# Fitting a minibinder to a YbjN domain

The surface covered by this minibinder ran across a β-sheet of its target, a YbjN domain-containing protein from Burkholderiales, around the sheet's edge and onto a neighbouring helix and loops. The 63-residue binder met it with a helix and two strands.

Target sequence: MAEAIRAAGCAVTPVERDGVIHLQSASHGVGFQVLWGNVMSPGRFADLTMSCAMRVQAGTLPEGLLGEWHRAKRFARAAQHGDFVALELDIVAAGGITQANLQVMMQLWVQMMGEFFLHLRSYSPAKSA

Starting binder: QRLRGRRDRRELLRELAAWYLVIVIAENPRTGRTKAFAAIARRPGVEEALRRAERAAREFAEQ

Predicted complex (target, then binder):
Amino acid sequence: MAEAIRAAGCAVTPVERDGVIHLQSASHGVGFQVLWGNVMSPGRFADLTMSCAMRVQAGTLPEGLLGEWHRAKRFARAAQHGDFVALELDIVAAGGITQANLQVMMQLWVQMMGEFFLHLRSYSPAKSA
Amino acid sequence: QRLRGRRDRRELLRELAAWYLVIVIAENPRTGRTKAFAAIARRPGVEEALRRAERAAREFAEQ
């Protein structure tokens, strides 16, 4: 996993919290994490998630912002969880996954982060039809 | 180990969220046009990011 992150041009740092190691990285000047999902066996995971979480300083996002994201975009999901918003993309590794596929998924993730940040900066609330 | 799934992940993400999204919506009352002013900042810069977004929003509304 770390190799795929570096191949996409991102730095990677392993981080331990409560005995669990996850990966910390950044793209577009904003941090994201790689979180391990379900475990198939010792040392092997079935899935993982790239997650970019940001606290919402002004409370809630404008109404319709996330709805428009989901109508216009594929792959990465965005949701607000109380006072923070997270953009996430899951990778299923159960059944086997190649290093080349991981690299493509990381490139896709970097693209989706950039598209989400553009969406945030360019969003205009819908006017009446 | 037990998988602590959904709630543990949300709490972890919240604790790891070192970045802040500032977003201010402005409307120009003369034209009815609206615009979002968004910035992403780390905690030391959040107040400045908010001030800049609010200033830009005010200027947009007054054009």

Nothing here was measured: all structures and binding effects are computational predictions. Each step mutated the reference, meaning the best design so far, and was compared with it. Mutations carried forward only when their variant became the reference.

## The binder's first helix and first strand

Step 1, I23V/R33Q, ranked worse. In the binder's first strand, Ile23 had rested against target Pro62, while Arg33 in the second had no stable partner. The variant could not be placed confidently, so a loss of reach with the shorter valine is only a possible explanation.

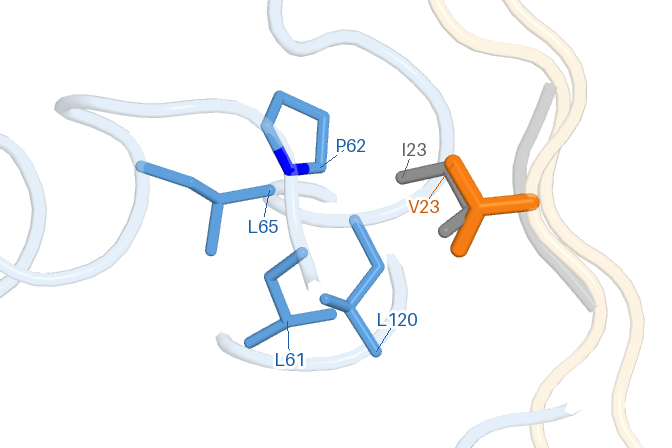
I23V near target Pro62 and Leu120, with the old side chain gray, the new one orange and target residues blue. In every panel, a dashed line is a polar contact in that particular model; the text counts only contacts that most of the models share.

With L16V in step 2, computed binding went down. Leu16, in the binder's first helix, had lain against target His22 and Gln33. Valine is shorter and less comfortable in helices, either of which might matter, but its placement was uncertain.

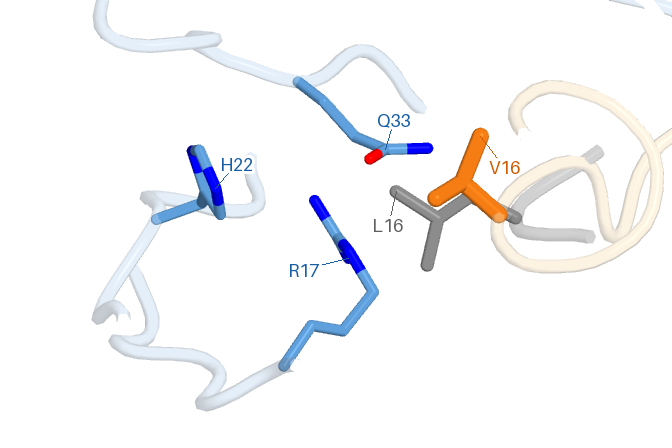
L16V beside target Arg17, His22 and Gln33.

Step 3 introduced L13F, which was predicted to boost binding and became the reference. From the same helix, leucine had touched target Leu35 and Phe84; phenylalanine reached Ala53, His81, Phe84 and Ala86. The ring's broader fit among small and aromatic side chains apparently outweighed lost polar contacts, including binder Arg14's salt bridge to target Asp83.

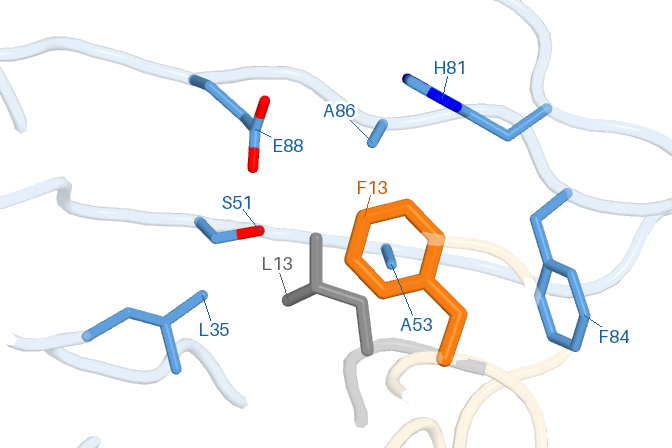
L13F among target Leu35, Ala53, His81, Phe84 and Ala86.

In step 4, R10E/W19Q/Y20W strengthened the modelled interaction and was carried forward. On the first strand, Gln19 kept tryptophan's backbone pairing with target Arg55 and added hydrogen bonds to the backbone of target Gly31 and Ala53. Trp20 lay against target Arg55 and Gln57, as tyrosine had. In the helix, Glu10 extended its contact from target His81 to Gly82 and Phe84, despite the nearby negative charge of Asp83. Glutamine's bonds are an attractive explanation, but no mutation was tested alone.

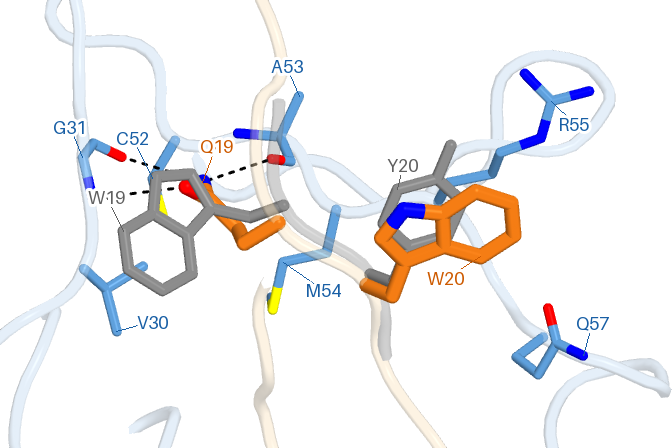
W19Q and Y20W with target Gly31, Ala53, Arg55 and Gln57.

A17H/G32M, step 5, ranked far worse. Ala17, in the loop after the binder's helix, had nestled against target Ala53 and Phe84, while second-strand Gly32 only grazed target Lys127. Histidine may have been too bulky for that corner, though no reliable complex emerged to show it.

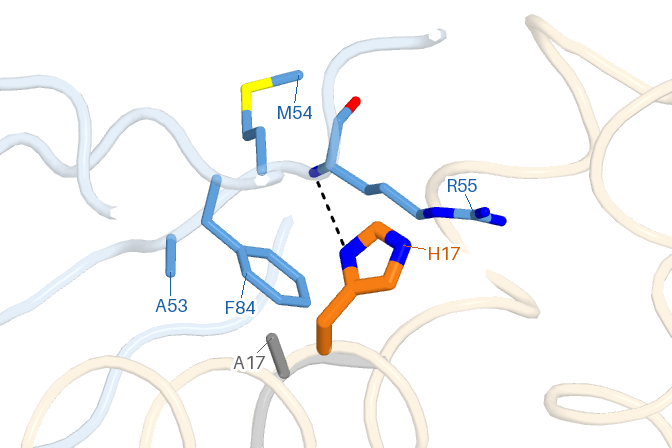
A17H near target Ala53, Arg55 and Phe84.

## The binder's strands along the target backbone

Step 6 tried G32D alone, and computed binding fell sharply. The glycine's marginal contact with target Lys127 does not explain this, and the variant had no dependable placement. Since both replacements of Gly32 accompanied large losses, the binder may need glycine's backbone freedom here.

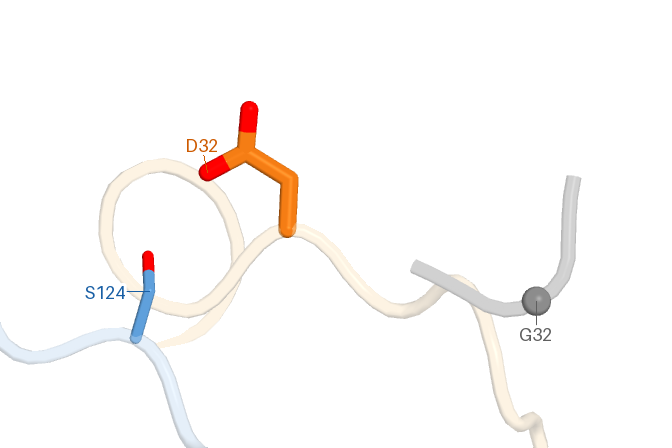
G32D near target Ser124, with the variant laid onto the earlier design's pose.

After Q19V/W20D/A38Y in step 7, the design was far less likely to bind, by the model. The mutations removed the amide that bonded to target Gly31 and Ala53, removed the ring against Arg55 and Gln57, and enlarged a small side chain facing target Leu120. Any of these could have hurt, and the resulting geometry was unresolved.

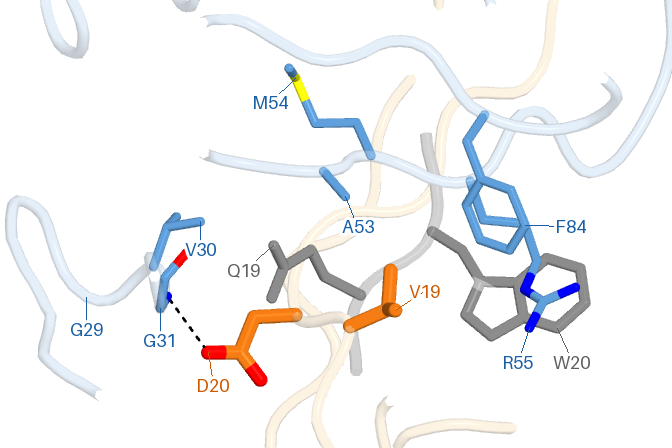
Q19V and W20D near target Gly31, Ala53 and Arg55.

Step 8, L12E/A36S, ranked better and became the reference. On the second strand, Ser36 preserved alanine's backbone pairing with target Tyr123 and added hydrogen bonds to the backbone of Leu120, Ser122 and Tyr123. A small hydroxyl plausibly suits the end of this target helix, where backbone groups need partners. Binder Glu12 gave up leucine's packing against target Arg17 and only brushed Leu35; its share in the outcome is unknown.

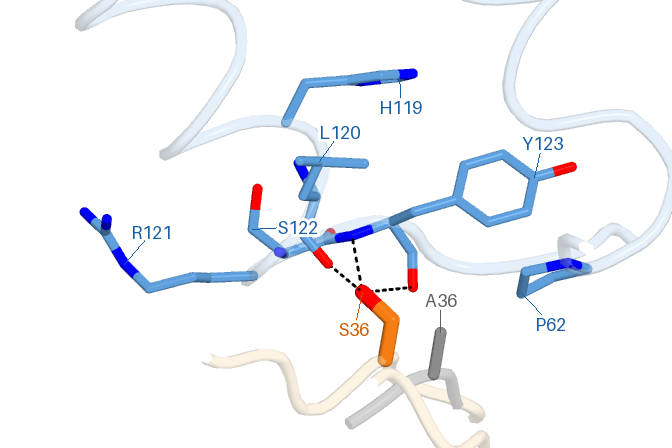
A36S beside target Leu120, Ser122 and Tyr123.

## The aromatic patch and the sheet's edge

The modelled interaction under F13L/W20T/S36V, step 9, became much weaker. The binder lost its ring against target His81 and Phe84, its ring against Arg55, and its hydroxyl near Tyr123. No trustworthy arrangement was found. Reversing step 3 probably contributed, but need not explain the whole decline.

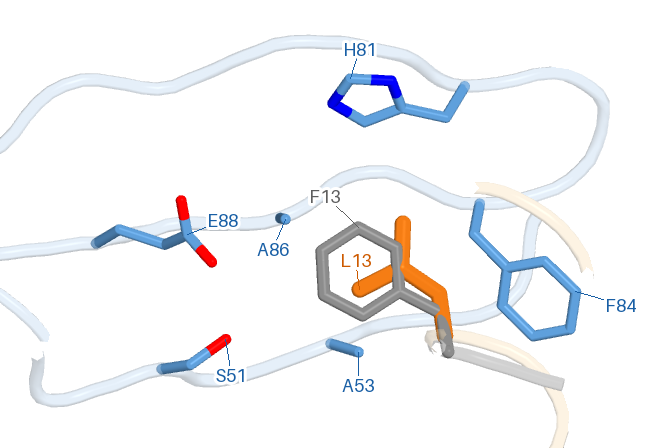
F13L among target Ala53, His81, Phe84 and Ala86.

In step 10, L3A/F13Y/K35A was predicted to diminish binding. Binder Tyr13 retained phenylalanine's packing and gained a hydrogen bond to target Glu88. However, the alanines removed Leu3's contact with target Asn38 and Lys35's bond to the backbone of target Arg121. Those losses, or the cost of burying a hydroxyl, may have outweighed the gain.

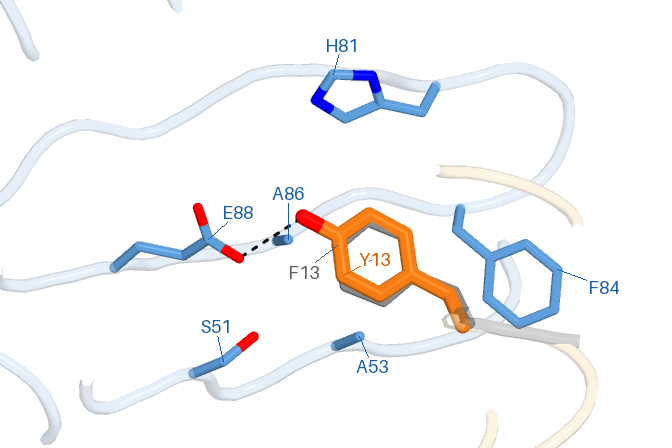
F13Y with target His81, Phe84, Ala86 and Glu88.

Step 11 paired E15I/L21V, and computed binding dropped steeply. Binder Ile15 still touched target Arg17 but could not form glutamate's salt bridge. On the first strand, Val21 kept the backbone pairing with target Arg55 and Gln57 and the contact with Met54, but touched Val56 instead of Leu120. Binder Ile23 also lost Leu120, suggesting that leucine's length helped seat the strand against the target helix.

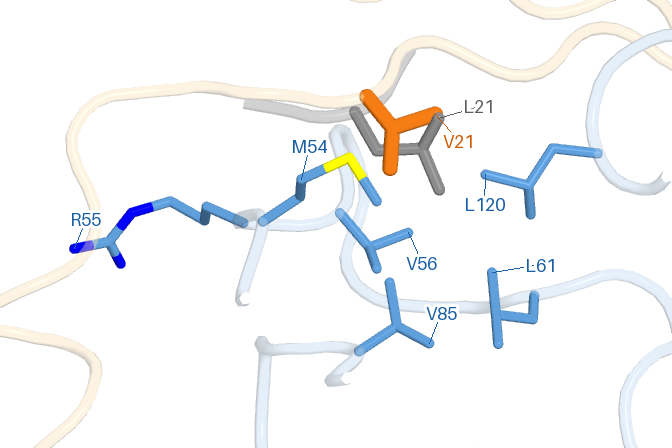
L21V near target Met54, Val56 and Leu120.

R9K/E10Q ranked worse in step 12. In the binder's helix, Lys9 maintained arginine's salt bridge to target Glu88, while Gln10 kept target His81 but lost Gly82 and Phe84. Thinner coverage of that patch may be responsible, although the lysine cannot be cleared.

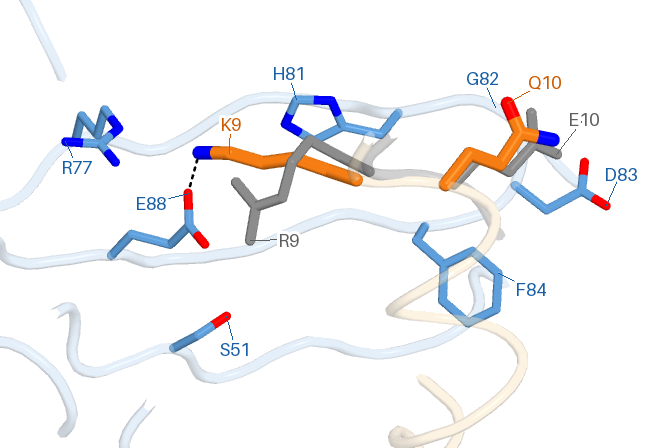
R9K and E10Q beside target His81, Gly82, Phe84 and Glu88.

Step 13, W20Y/T34E/S36A, left the design much less likely to bind, by the model. Binder Thr34 had hydrogen-bonded to target Ser124 and Pro125, next to Ser36's network, and Trp20 had covered target Arg55 and Gln57. The new contacts could not be assigned with confidence. Earlier references had accommodated Tyr20 and Ala36, which casts suspicion on Glu34 without isolating it.

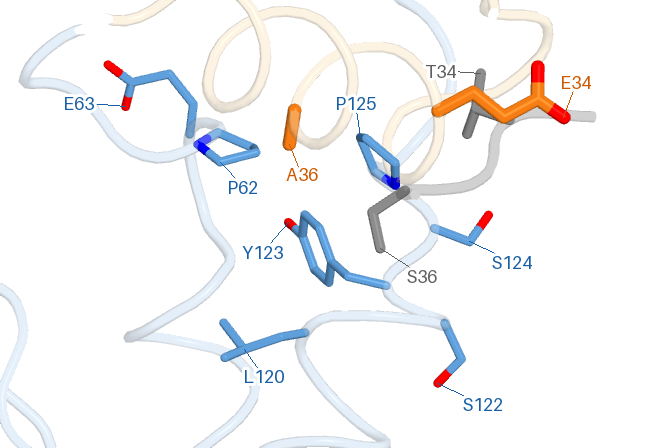
T34E and S36A near target Tyr123, Ser124 and Pro125, with the variant laid onto the earlier design's pose.

In step 14, Q19N alone weakened the modelled interaction. Asparagine retained the backbone pairing with target Arg55 and touched Val30, but lost the bonds to Gly31 and Ala53 and the packing against Met54. The same amide, one methylene shorter, apparently could not reach.

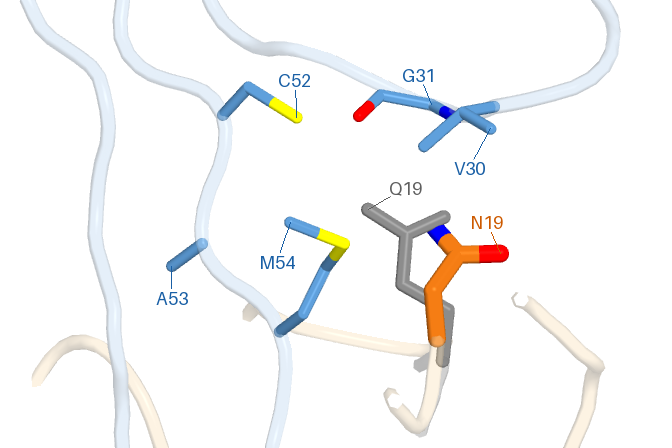
Q19N among target Val30, Gly31, Ala53 and Met54.

## Around the target's Pro62 and Pro125

With I23V/S36W in step 15, computed binding went down. Binder Val23 lost isoleucine's contacts with target Pro62 and Leu120. Trp36 reached target Pro62, Tyr123 and Pro125 and still bonded to Leu120, but gave up the backbone pairing with Tyr123. Binder Ile25 lost both prolines, so the large ring may have displaced useful contacts.

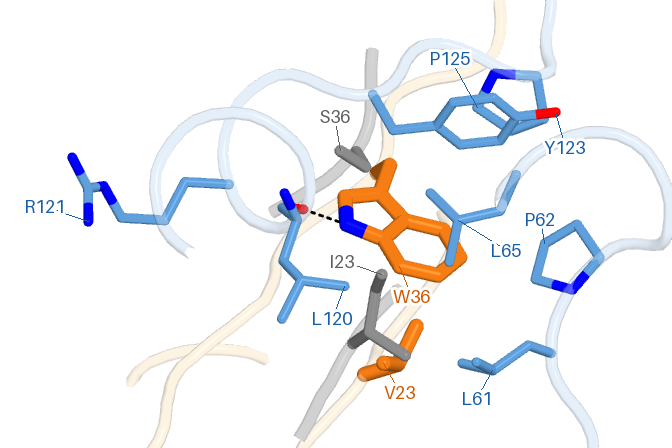
S36W and I23V near target Pro62, Leu120, Tyr123 and Pro125.

Step 16, I25Y, ranked about the same and was not kept. On the first strand, tyrosine held both target prolines and added Tyr123, while binder Thr34 lost a hydrogen bond to target Ser124 and its packing against Pro125. The changes may have cancelled.

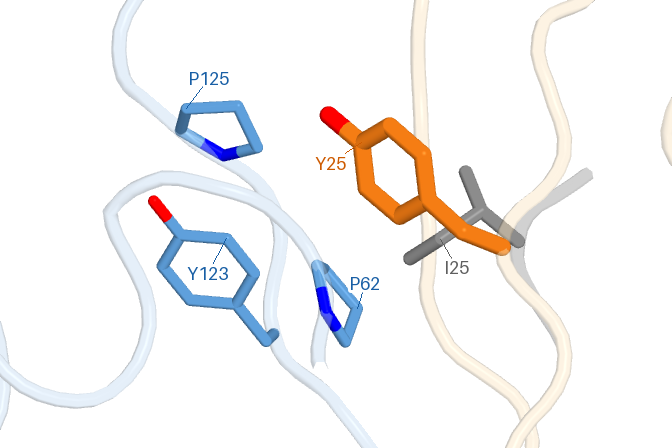
I25Y beside target Pro62, Tyr123 and Pro125.

E15K/I25L, in step 17, was predicted to boost binding and became the reference. Lys15 exchanged glutamate's salt bridge to target Arg17 for one to Asp18, and its backbone bonded to Arg17. Leu25 touched the same prolines as isoleucine, while binder Thr34 lost a bond to target Ser124. The new charge pairing is a plausible cause, though leucine's shape could also have helped.

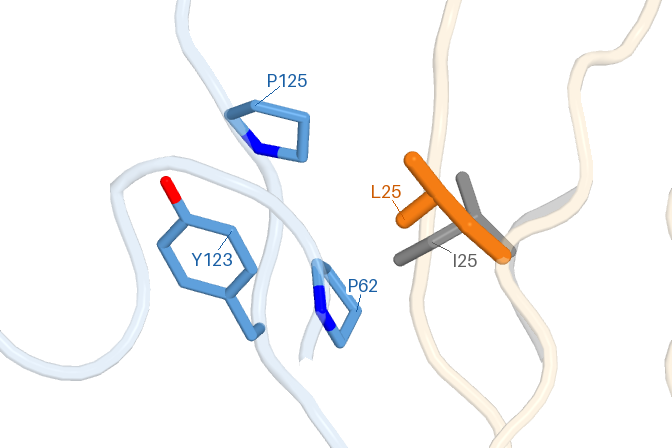
I25L with target Pro62, Tyr123 and Pro125.

Step 18, R4A/L25M/A38L, made the modelled interaction far weaker. Ala4 lost the backbone bond that arginine had made to target Asn38, and Met25 left target Pro62 and scarcely met Pro125. Leu38 kept target Leu120 but lost Arg121, and binder Lys35 and Ser36 lost their bonds to Arg121 and Leu120, respectively. Extra bulk at position 38 may have lifted the second strand, which would also fit step 7.

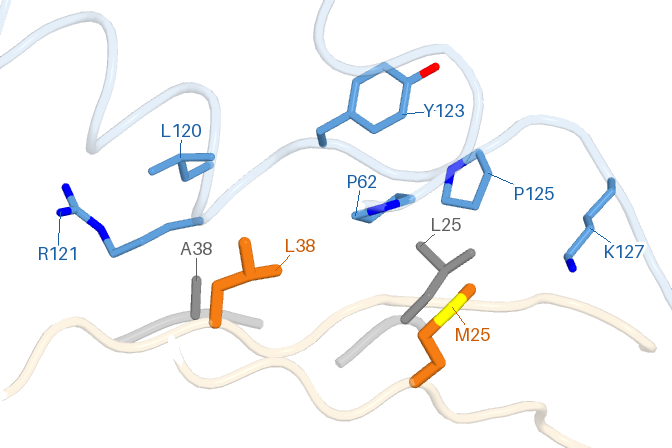
A38L and L25M near target Pro62, Leu120, Arg121 and Pro125.

## The whole interface

The best design came from step 17 and ranked far better than the start, with a confidently predicted interface. It carried R10E/L12E/L13F/E15K/W19Q/Y20W/I25L/A36S.

Final binder: QRLRGRRDREEEFRKLAAQWLVIVLAENPRTGRTKSFAAIARRPGVEEALRRAERAAREFAEQ

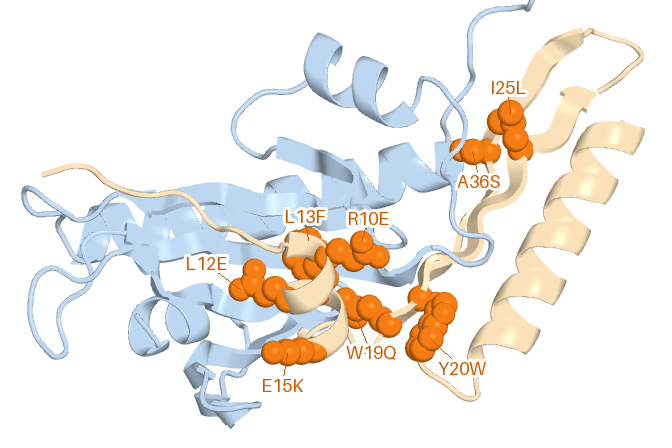
The final complex, with the target pale blue, the binder pale orange and side chains that differ from the start as orange spheres.

On the binder's helix, the predictions favored phenylalanine at position 13 against target Ala53, His81, Phe84 and Ala86, the only gain traced to a single mutation. Around it, the best design placed Glu10 against target His81, and paired Arg9 and Lys15 with target Glu88 and Asp18.

Along the strands, they favored backbone pairing with target Arg55, Gln57 and Tyr123, reinforced by polar side chains sized to reach the target's backbone: glutamine at binder position 19 and, less certainly, serine at 36. Packing came from an aromatic residue at 20, leucine at 21, isoleucine at 23 and a hydrophobic residue at the more tolerant position 25.

The predictions disfavored shortening binder Leu16 or Gln19 and replacing Gly32. Combined mutations also argued, more tentatively, against valine at 21 or 23, glutamate at 34, and bulky side chains at 17, 36 or 38, where small residues appeared to let the binder lie close to the target.